# Tuning a minibinder against serine acetyltransferase

The target is serine acetyltransferase from Actinomycetes, possibly a single domain of it.

Target sequence: MKRLVAKAIDALWMQGVVGADMPGRVACGAPLRLPHGGRNVVLHPNVTIGASVTIYHGVTLGVYGPDPSHVPTVDDGAYLGTGAAVIGRVHVGKGAKVGANATVTKDLPAGHTAVSAPIQLRVPKGTATAS

Starting binder: SDPEDAAFFNRVLQFFLRLFRALERSGDSPEVILKKMKKAASKKLPKDGKYAIELTKDGNFLFRYKKNGKSFPFEIEPDPQ

The two are predicted to dock like this:
Amino acid sequence: MKRLVAKAIDALWMQGVVGADMPGRVACGAPLRLPHGGRNVVLHPNVTIGASVTIYHGVTLGVYGPDPSHVPTVDDGAYLGTGAAVIGRVHVGKGAKVGANATVTKDLPAGHTAVSAPIQLRVPKGTATAS
Amino acid sequence: SDPEDAAFFNRVLQFFLRLFRALERSGDSPEVILKKMKKAASKKLPKDGKYAIELTKDGNFLFRYKKNGKSFPFEIEPDPQ
């Protein structure tokens, strides 16, 4: 009787209160997506990740310095491209995007995109004699 | 959110990522991988929370872990076969 009643109450709570997968955290967010099996994703234990976030393979969300609270917070809808790194007490705003292999050490405002620096092309040593 | 809750959910996430990577290398079908993940979860995860592991119609592994009215769902998308 008590076990059955507890199961019934839990089922009604899931139906009536939790109608979404993440009640009280986001109104209608999708699960955290981990493409490519989440391969080589490294997350410091203290990081906070919102709903509907995508984290590609090779992403690092890491601590800066000796204080374990100096870790990233990633808000809802953020997109972290392959090999991106977010290090320290950094806030990745709602819907912000971190481009492939970009390193973010400062807050990224909502909806903004951080990208890595463009490549620099260097001439081979044997081409310096061009007229 | 509470730092202790974040650390716990991240440990759960890391546990399943490591487990999935090990099982992915075995070459088992998605259904066999799912069964093995459920078995490992029942042995390793605390009983004071609720969890479910599902294989979606898109071939992804959806995890839900709920404790104290909070949940942290995540979805692992395997490489194409």

Every structure and binding effect here is a computer prediction, not a measurement.

## The third strand and the helices

Problem: In the binder's third strand, Pro73 touches target Met22 and Pro31, Ile76 touches target Gly37, and Pro73 and Glu75 form backbone hydrogen bonds with target Leu32 and Leu34. What do Pro73Val, Glu75Trp and Ile76Arg do together?

Solution: They are predicted to be very harmful, and the mutant has no reliable placement on the target. Changing three residues may upset the strand pairing, though no single edit can be blamed.

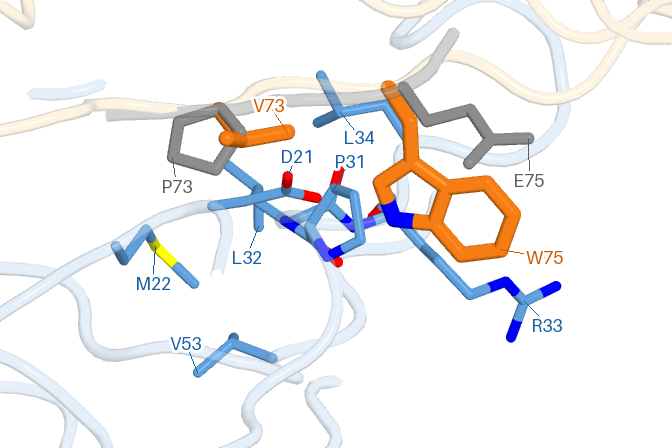
Glu75Trp and Pro73Val laid onto the parent's pose near target Pro31 to Leu34, with old side chains gray, new ones orange and target residues blue. Here and below, any dashes link polar atoms that lie close in one sampled model; only those that persist from model to model count as bonds in the text.

Problem: Arg21, in the binder's first helix, hydrogen-bonds to the backbone of target Gly38 and leans against target Arg39. How does Arg21Asn compare?

Solution: The mutant ranks higher and becomes the parent. Asn21 still touches target Arg39 and now hydrogen-bonds to it and to the Gly37 backbone. A short, neutral amide probably suits this loop better than a positive charge beside another arginine.

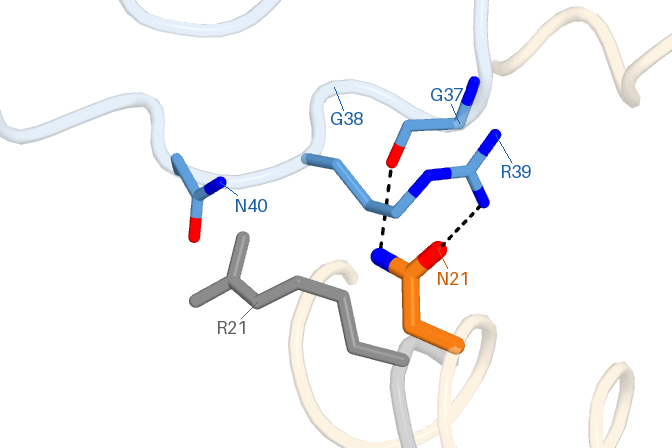
Arg21Asn beside target Gly37, Gly38, Arg39 and Asn40.

Problem: Ser42, in the binder's second helix, has no lasting contact with the target. What follows from Ser42Glu?

Solution: The edit is predicted to be severely damaging, leaving the binding position uncertain. Interface contacts do not explain this; an effect on the binder's own fold is one possibility.

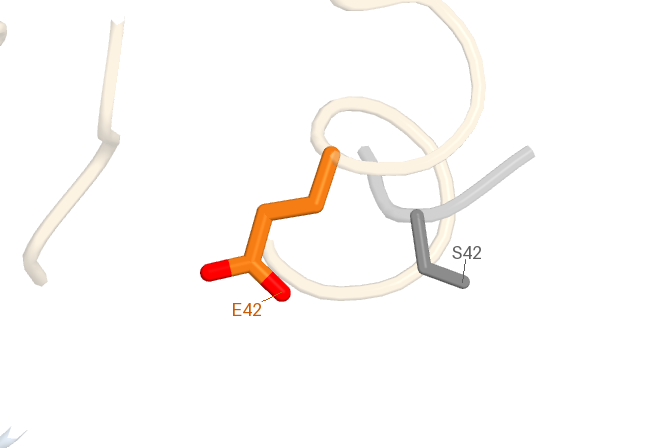
Ser42Glu laid onto the parent's pose, with no target residue close enough to draw.

## Across the binder's sheet

Problem: This mutant combines Glu54Arg, Arg64Ala and Phe74Met. Binder Glu54 makes no regular target contact, Arg64 touches target Trp13, and Phe74 lies against target Leu32 and Leu34. How does it fare?

Solution: It ranks far lower, and the binder shifts. Met74 reaches both leucines, Ala64 meets target Val17 instead of Trp13, and binder Leu17 loses its contact with target Leu34. The missing aromatic ring may matter, but the edits cannot be separated.

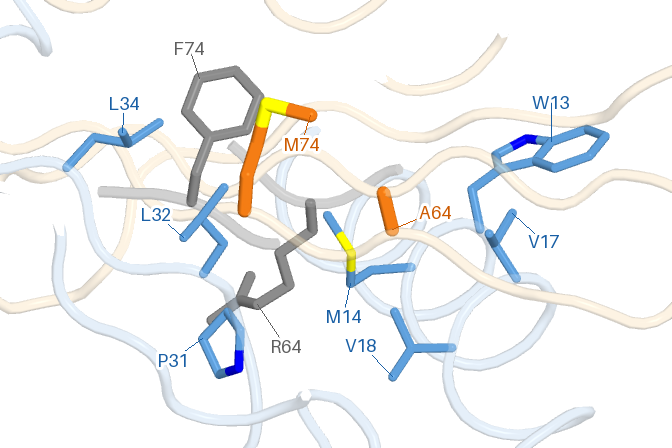
Phe74Met and Arg64Ala with target Trp13, Val17, Leu32 and Leu34.

Problem: Binder Lys66 touches target Trp13, Lys70 has no regular partner, and Glu75 touches target Pro31 while pairing with the Leu32 and Leu34 backbone. What comes of Lys66Asn, Lys70Leu and Glu75Lys?

Solution: The combination is predicted to be harmful. Asn66 lets go of the target, Leu70 meets target Arg25, and Lys75 keeps the backbone pairing. The binder moves, losing the hydrogen bond from its Ala7 to target Pro45 and the contact from its Phe74 to target Leu34. These losses may outweigh the new contacts.

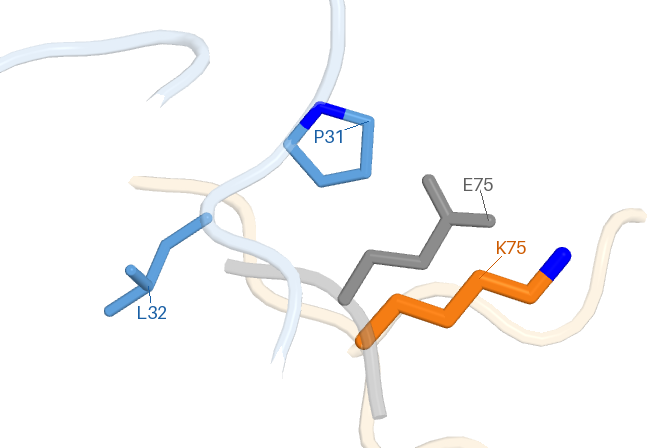
Glu75Lys near target Pro31 and Leu32.

Problem: Tyr51, in the binder's first strand, rests against target Met14. What is the effect of Tyr51Trp?

Solution: It is predicted to be harmless but brings no gain, so the parent stays. Trp51 does not keep hold of target Met14, suggesting that this contact contributes little.

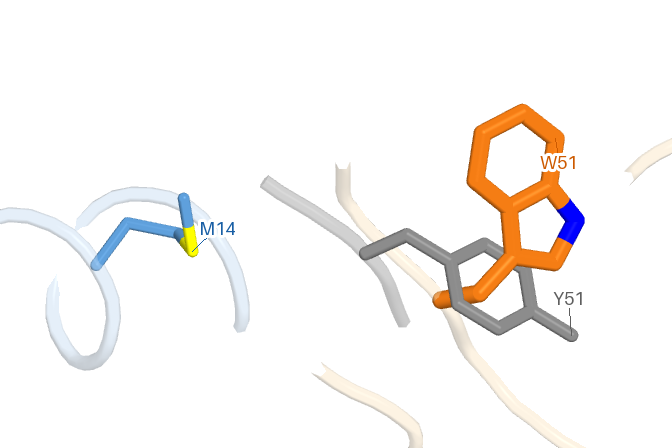
Tyr51Trp near target Met14.

Problem: Ser71Thr, Phe74Leu and Ile76Val all fall in the binder's third strand. Ser71 has no stable partner in the parent, Phe74 touches target Leu32 and Leu34, and Ile76 touches target Gly37. How does this mutant rank?

Solution: It ranks much lower, and no dependable complex emerges. Although each edit is chemically conservative, two shrink hydrophobic side chains facing the target, which may loosen the fit.

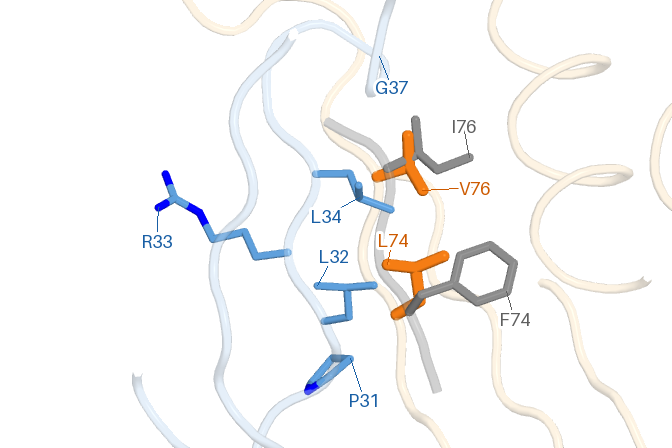
Phe74Leu and Ile76Val laid onto the parent's pose near target Leu32, Leu34 and Gly37.

## The first helix and its neighbors

Problem: Ala6, early in the binder's first helix, only grazes target Pro45 through Thr48. What happens with Ala6Arg?

Solution: A strongly damaging effect is predicted. Arg6 touches and hydrogen-bonds to target Thr48, but the binder shifts and its Glu75 leaves target Pro31. Accommodating the long, charged side chain may cost more than the new bond returns.

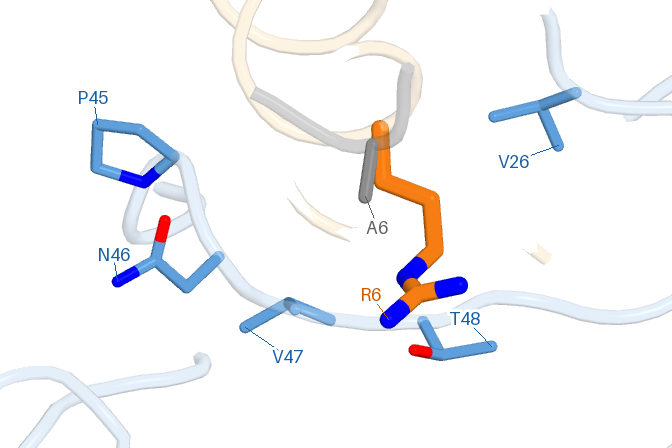
Ala6Arg near target Pro45 to Thr48, with the old binder laid onto the new pose.

Problem: Binder Leu17 touches target Leu34, while Tyr65 has no regular target contact. Binder Glu77 forms a salt bridge with target Arg33, touches Leu34 and Pro35, and makes backbone hydrogen bonds to Leu34, His36 and Gly37. What do Leu17Ile, Tyr65Val and Glu77Gln do?

Solution: Together they are predicted to be advantageous, and all three pass into the new parent. Ile17 touches target Leu34 and Gly38, Val65 stays clear, and Gln77 keeps the backbone bonds without the salt bridge. Binder Phe72 gains target Leu32, and Ile76 picks up target Leu34 as Phe74 loses it. Rearranged hydrophobic packing may be responsible, but no edit is isolated.

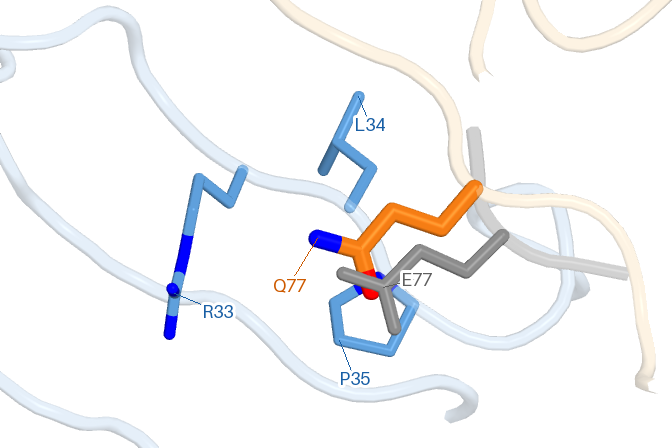
Glu77Gln beside target Arg33, Leu34 and Pro35.

Problem: Binder Ala6 still just brushes target Pro45 through Thr48. How does Ala6Leu fare?

Solution: The edit is predicted to be tolerated, with no real change in rank, and is not kept. Leu6 engages the target as lightly as alanine does. Extra bulk alone is therefore unlikely to explain the arginine result; length or charge is more plausible.

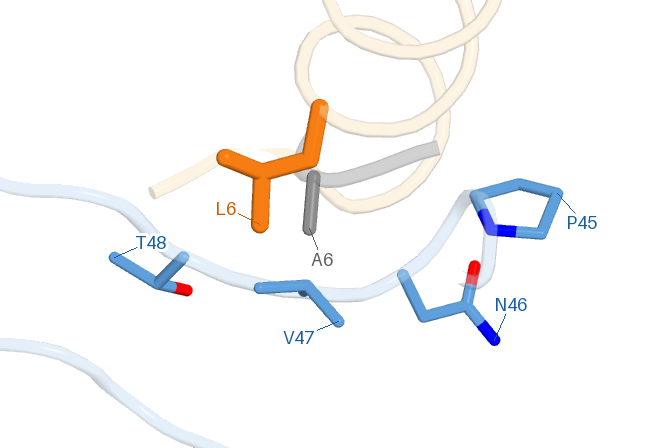
Ala6Leu near target Pro45, Asn46, Val47 and Thr48.

Problem: Gln14, in the binder's first helix, makes only glancing contact with target Val41, Val42 and Leu43. What does Gln14Ile bring?

Solution: This edit is predicted to be helpful, and the mutant takes over as parent. Ile14 settles against target Leu43. A branched hydrocarbon probably matches this nonpolar patch better than a polar amide does.

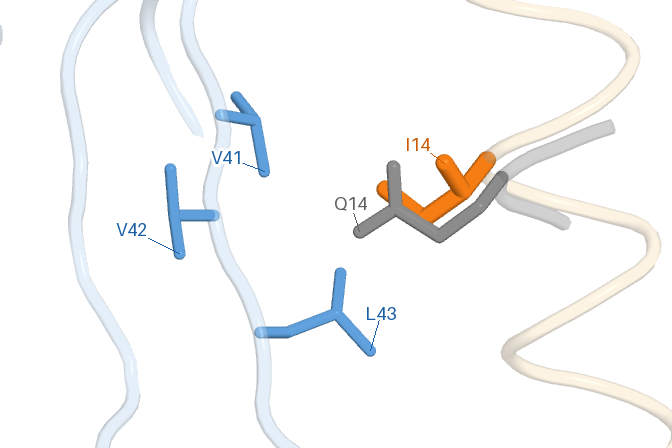
Gln14Ile beside target Val41, Val42 and Leu43.

Problem: Binder Ile17 sits against target Leu34 and Gly38, whereas binder Gly69, in a loop, and Lys70 have no lasting target contacts. What results from Ile17Arg, Gly69Val and Lys70Arg?

Solution: The mutant ranks far below the parent and cannot be placed with confidence. Arginine would bring charge into a hydrophobic contact, and valine could strain a loop that relies on glycine's flexibility. Either might contribute.

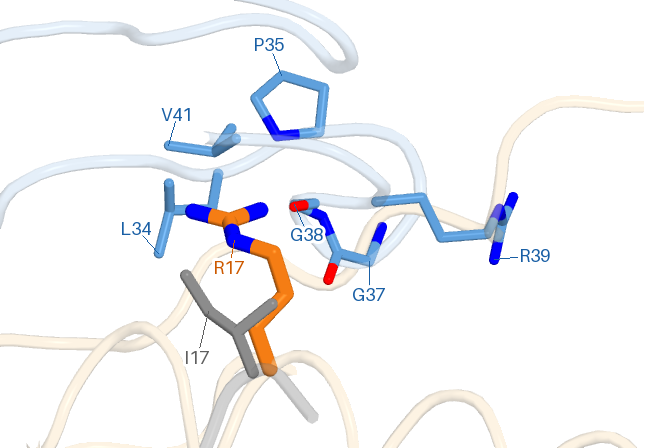
Ile17Arg laid onto the parent's pose near target Leu34, Gly38, Arg39 and Val41.

## Where sheet and helix meet target Pro31 to Leu34

Problem: Binder Lys66 skims target Met14, Phe74 touches target Leu32, and Ile76 touches target Leu34 and Gly37. How do Lys66Ser, Phe74Ala and Ile76Leu compare?

Solution: The set is predicted to be damaging. Ser66 is out of contact, while Ala74 and Leu76 keep the same partners. Alanine may cover target Leu32 less well than a ring, but the contacts do not single out a cause.

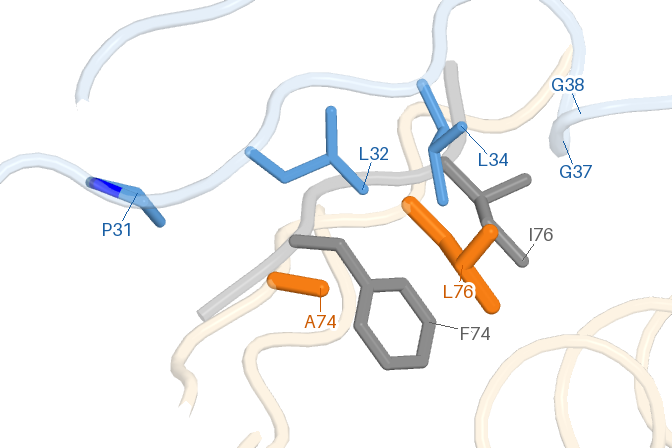
Ile76Leu and Phe74Ala near target Leu32, Leu34 and Gly37.

Problem: With binder Phe74 resting on target Leu32, what does Phe74Leu do alone?

Solution: It is predicted to be highly harmful. Leu74 reaches both target Leu32 and Leu34, yet the binder shifts, and its Asn21 loses the hydrogen bond to target Arg39. The flat ring may help set the binder's position in a way that hydrophobicity alone cannot. This edit could also account for much of the loss in the earlier mutant containing it.

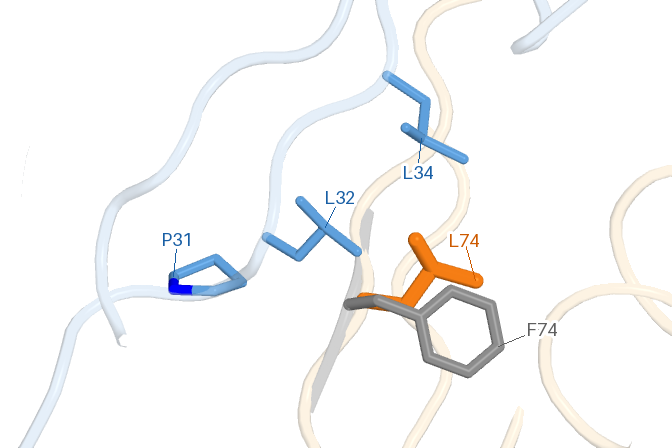
Phe74Leu near target Pro31, Leu32 and Leu34, with the old binder laid onto the new pose.

Problem: Binder Ile14 touches target Leu43, Ile17 touches target Leu34 and Gly38, and Phe74 touches target Leu32. What happens when Ile14Trp and Ile17Val accompany Phe74Leu?

Solution: This mutant also ranks far lower. Trp14 moves to target Val41 and Val42, Val17 keeps only Gly38, and Leu74 touches Leu32 and Leu34. As the binder shifts, its Ala7 and Asn10 lose their hydrogen bonds to target Pro45. Tryptophan may displace the helix, but Phe74Leu is already costly alone, so the helix edits' share is unknown.

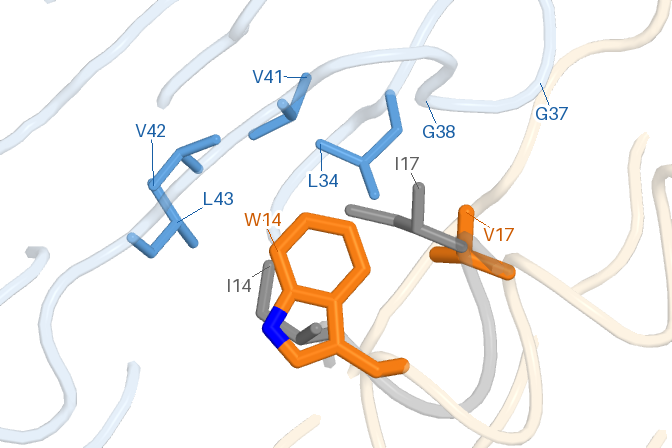
Ile17Val and Ile14Trp near target Leu34, Gly38 and Val41 to Leu43.

Problem: Leu62, in the binder's second strand, lies against target Pro31. What is the effect of Leu62Thr?

Solution: The mutant ranks about level with the parent, which is retained. Thr62 has no regular target contact and the binder moves, so the leucine's contact appears dispensable.

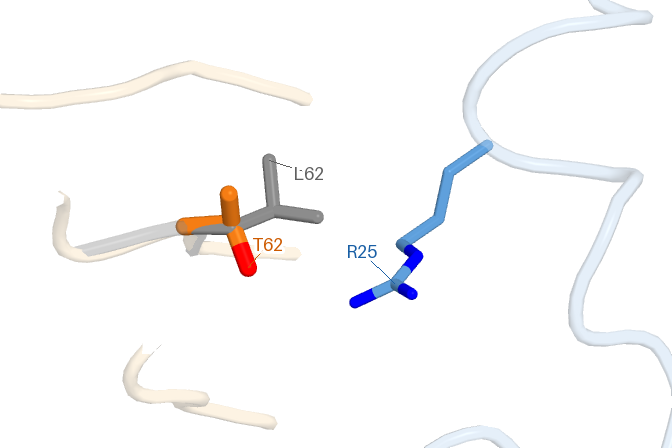
Leu62Thr near target Arg25, with the old binder laid onto the new pose.

Problem: Binder Phe74 touches target Leu32 and lies between residues that pair with the target's backbone. How does Phe74Pro fare?

Solution: The prediction is severely damaging, with no trustworthy bound arrangement. Proline removes the aromatic ring and a backbone hydrogen-bond donor, and it probably distorts the strand.

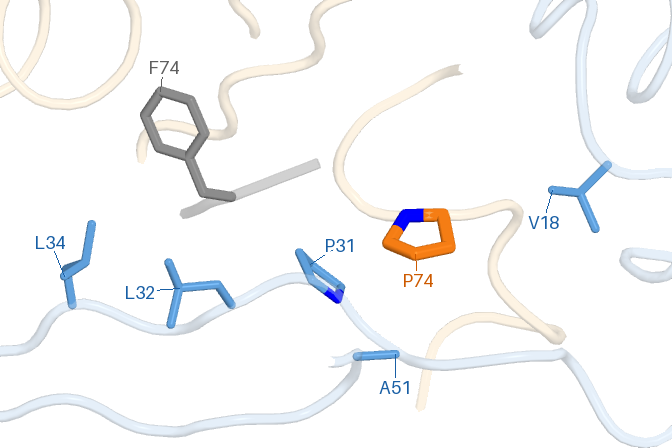
Phe74Pro laid onto the parent's pose near target Pro31, Leu32 and Leu34.

## What this target wants

The best design carries Gln14Ile, Leu17Ile, Arg21Asn, Tyr65Val and Glu77Gln. It ranks far above the start, and its interface is predicted with confidence.

Final binder: SDPEDAAFFNRVLIFFIRLFNALERSGDSPEVILKKMKKAASKKLPKDGKYAIELTKDGNFLFRVKKNGKSFPFEIQPDPQ

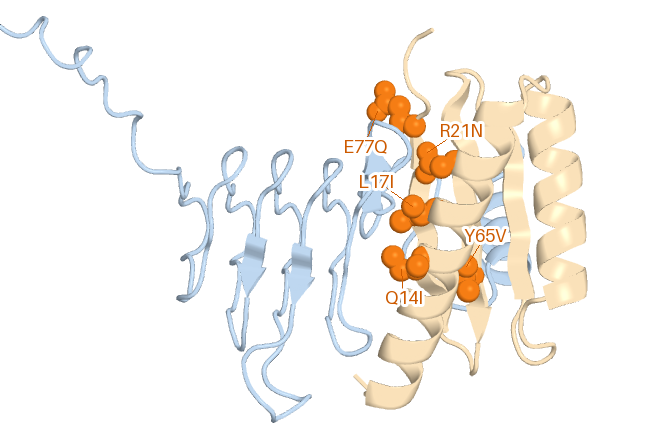
The final complex, with the target pale blue, the binder pale orange and the changed side chains as orange spheres.

The predictions favor a binder strand whose residues 73, 75 and 77 pair with the target's backbone from Leu32 to Gly37. On that strand, they favor Phe74 against target Leu32: every mutant replacing it ranks lower, including the single edits to leucine and proline. Binder Ile76 covers target Leu34 and Gly37, and Gln77 hydrogen-bonds to target Arg33 in the final model.

Along the binder's first helix, the predictions favor a branched hydrophobic residue at 14 against target Leu43 and a short, neutral amide at 21 by target Gly37 and Arg39. Binder Ile17 fits against target Leu34 and Gly38, though its benefit is seen only alongside other edits. Binder Ala7 and Asn10 anchor the helix at target Pro45, while Glu24 and Asp79 form salt bridges with target Arg39; these four are untested.

Binder positions 51 and 62 appear more forgiving, and position 6 accepts leucine. The predictions argue against arginine at 6, glutamate at 42, and gaining an extra contact at the price of moving the helix and strand out of place.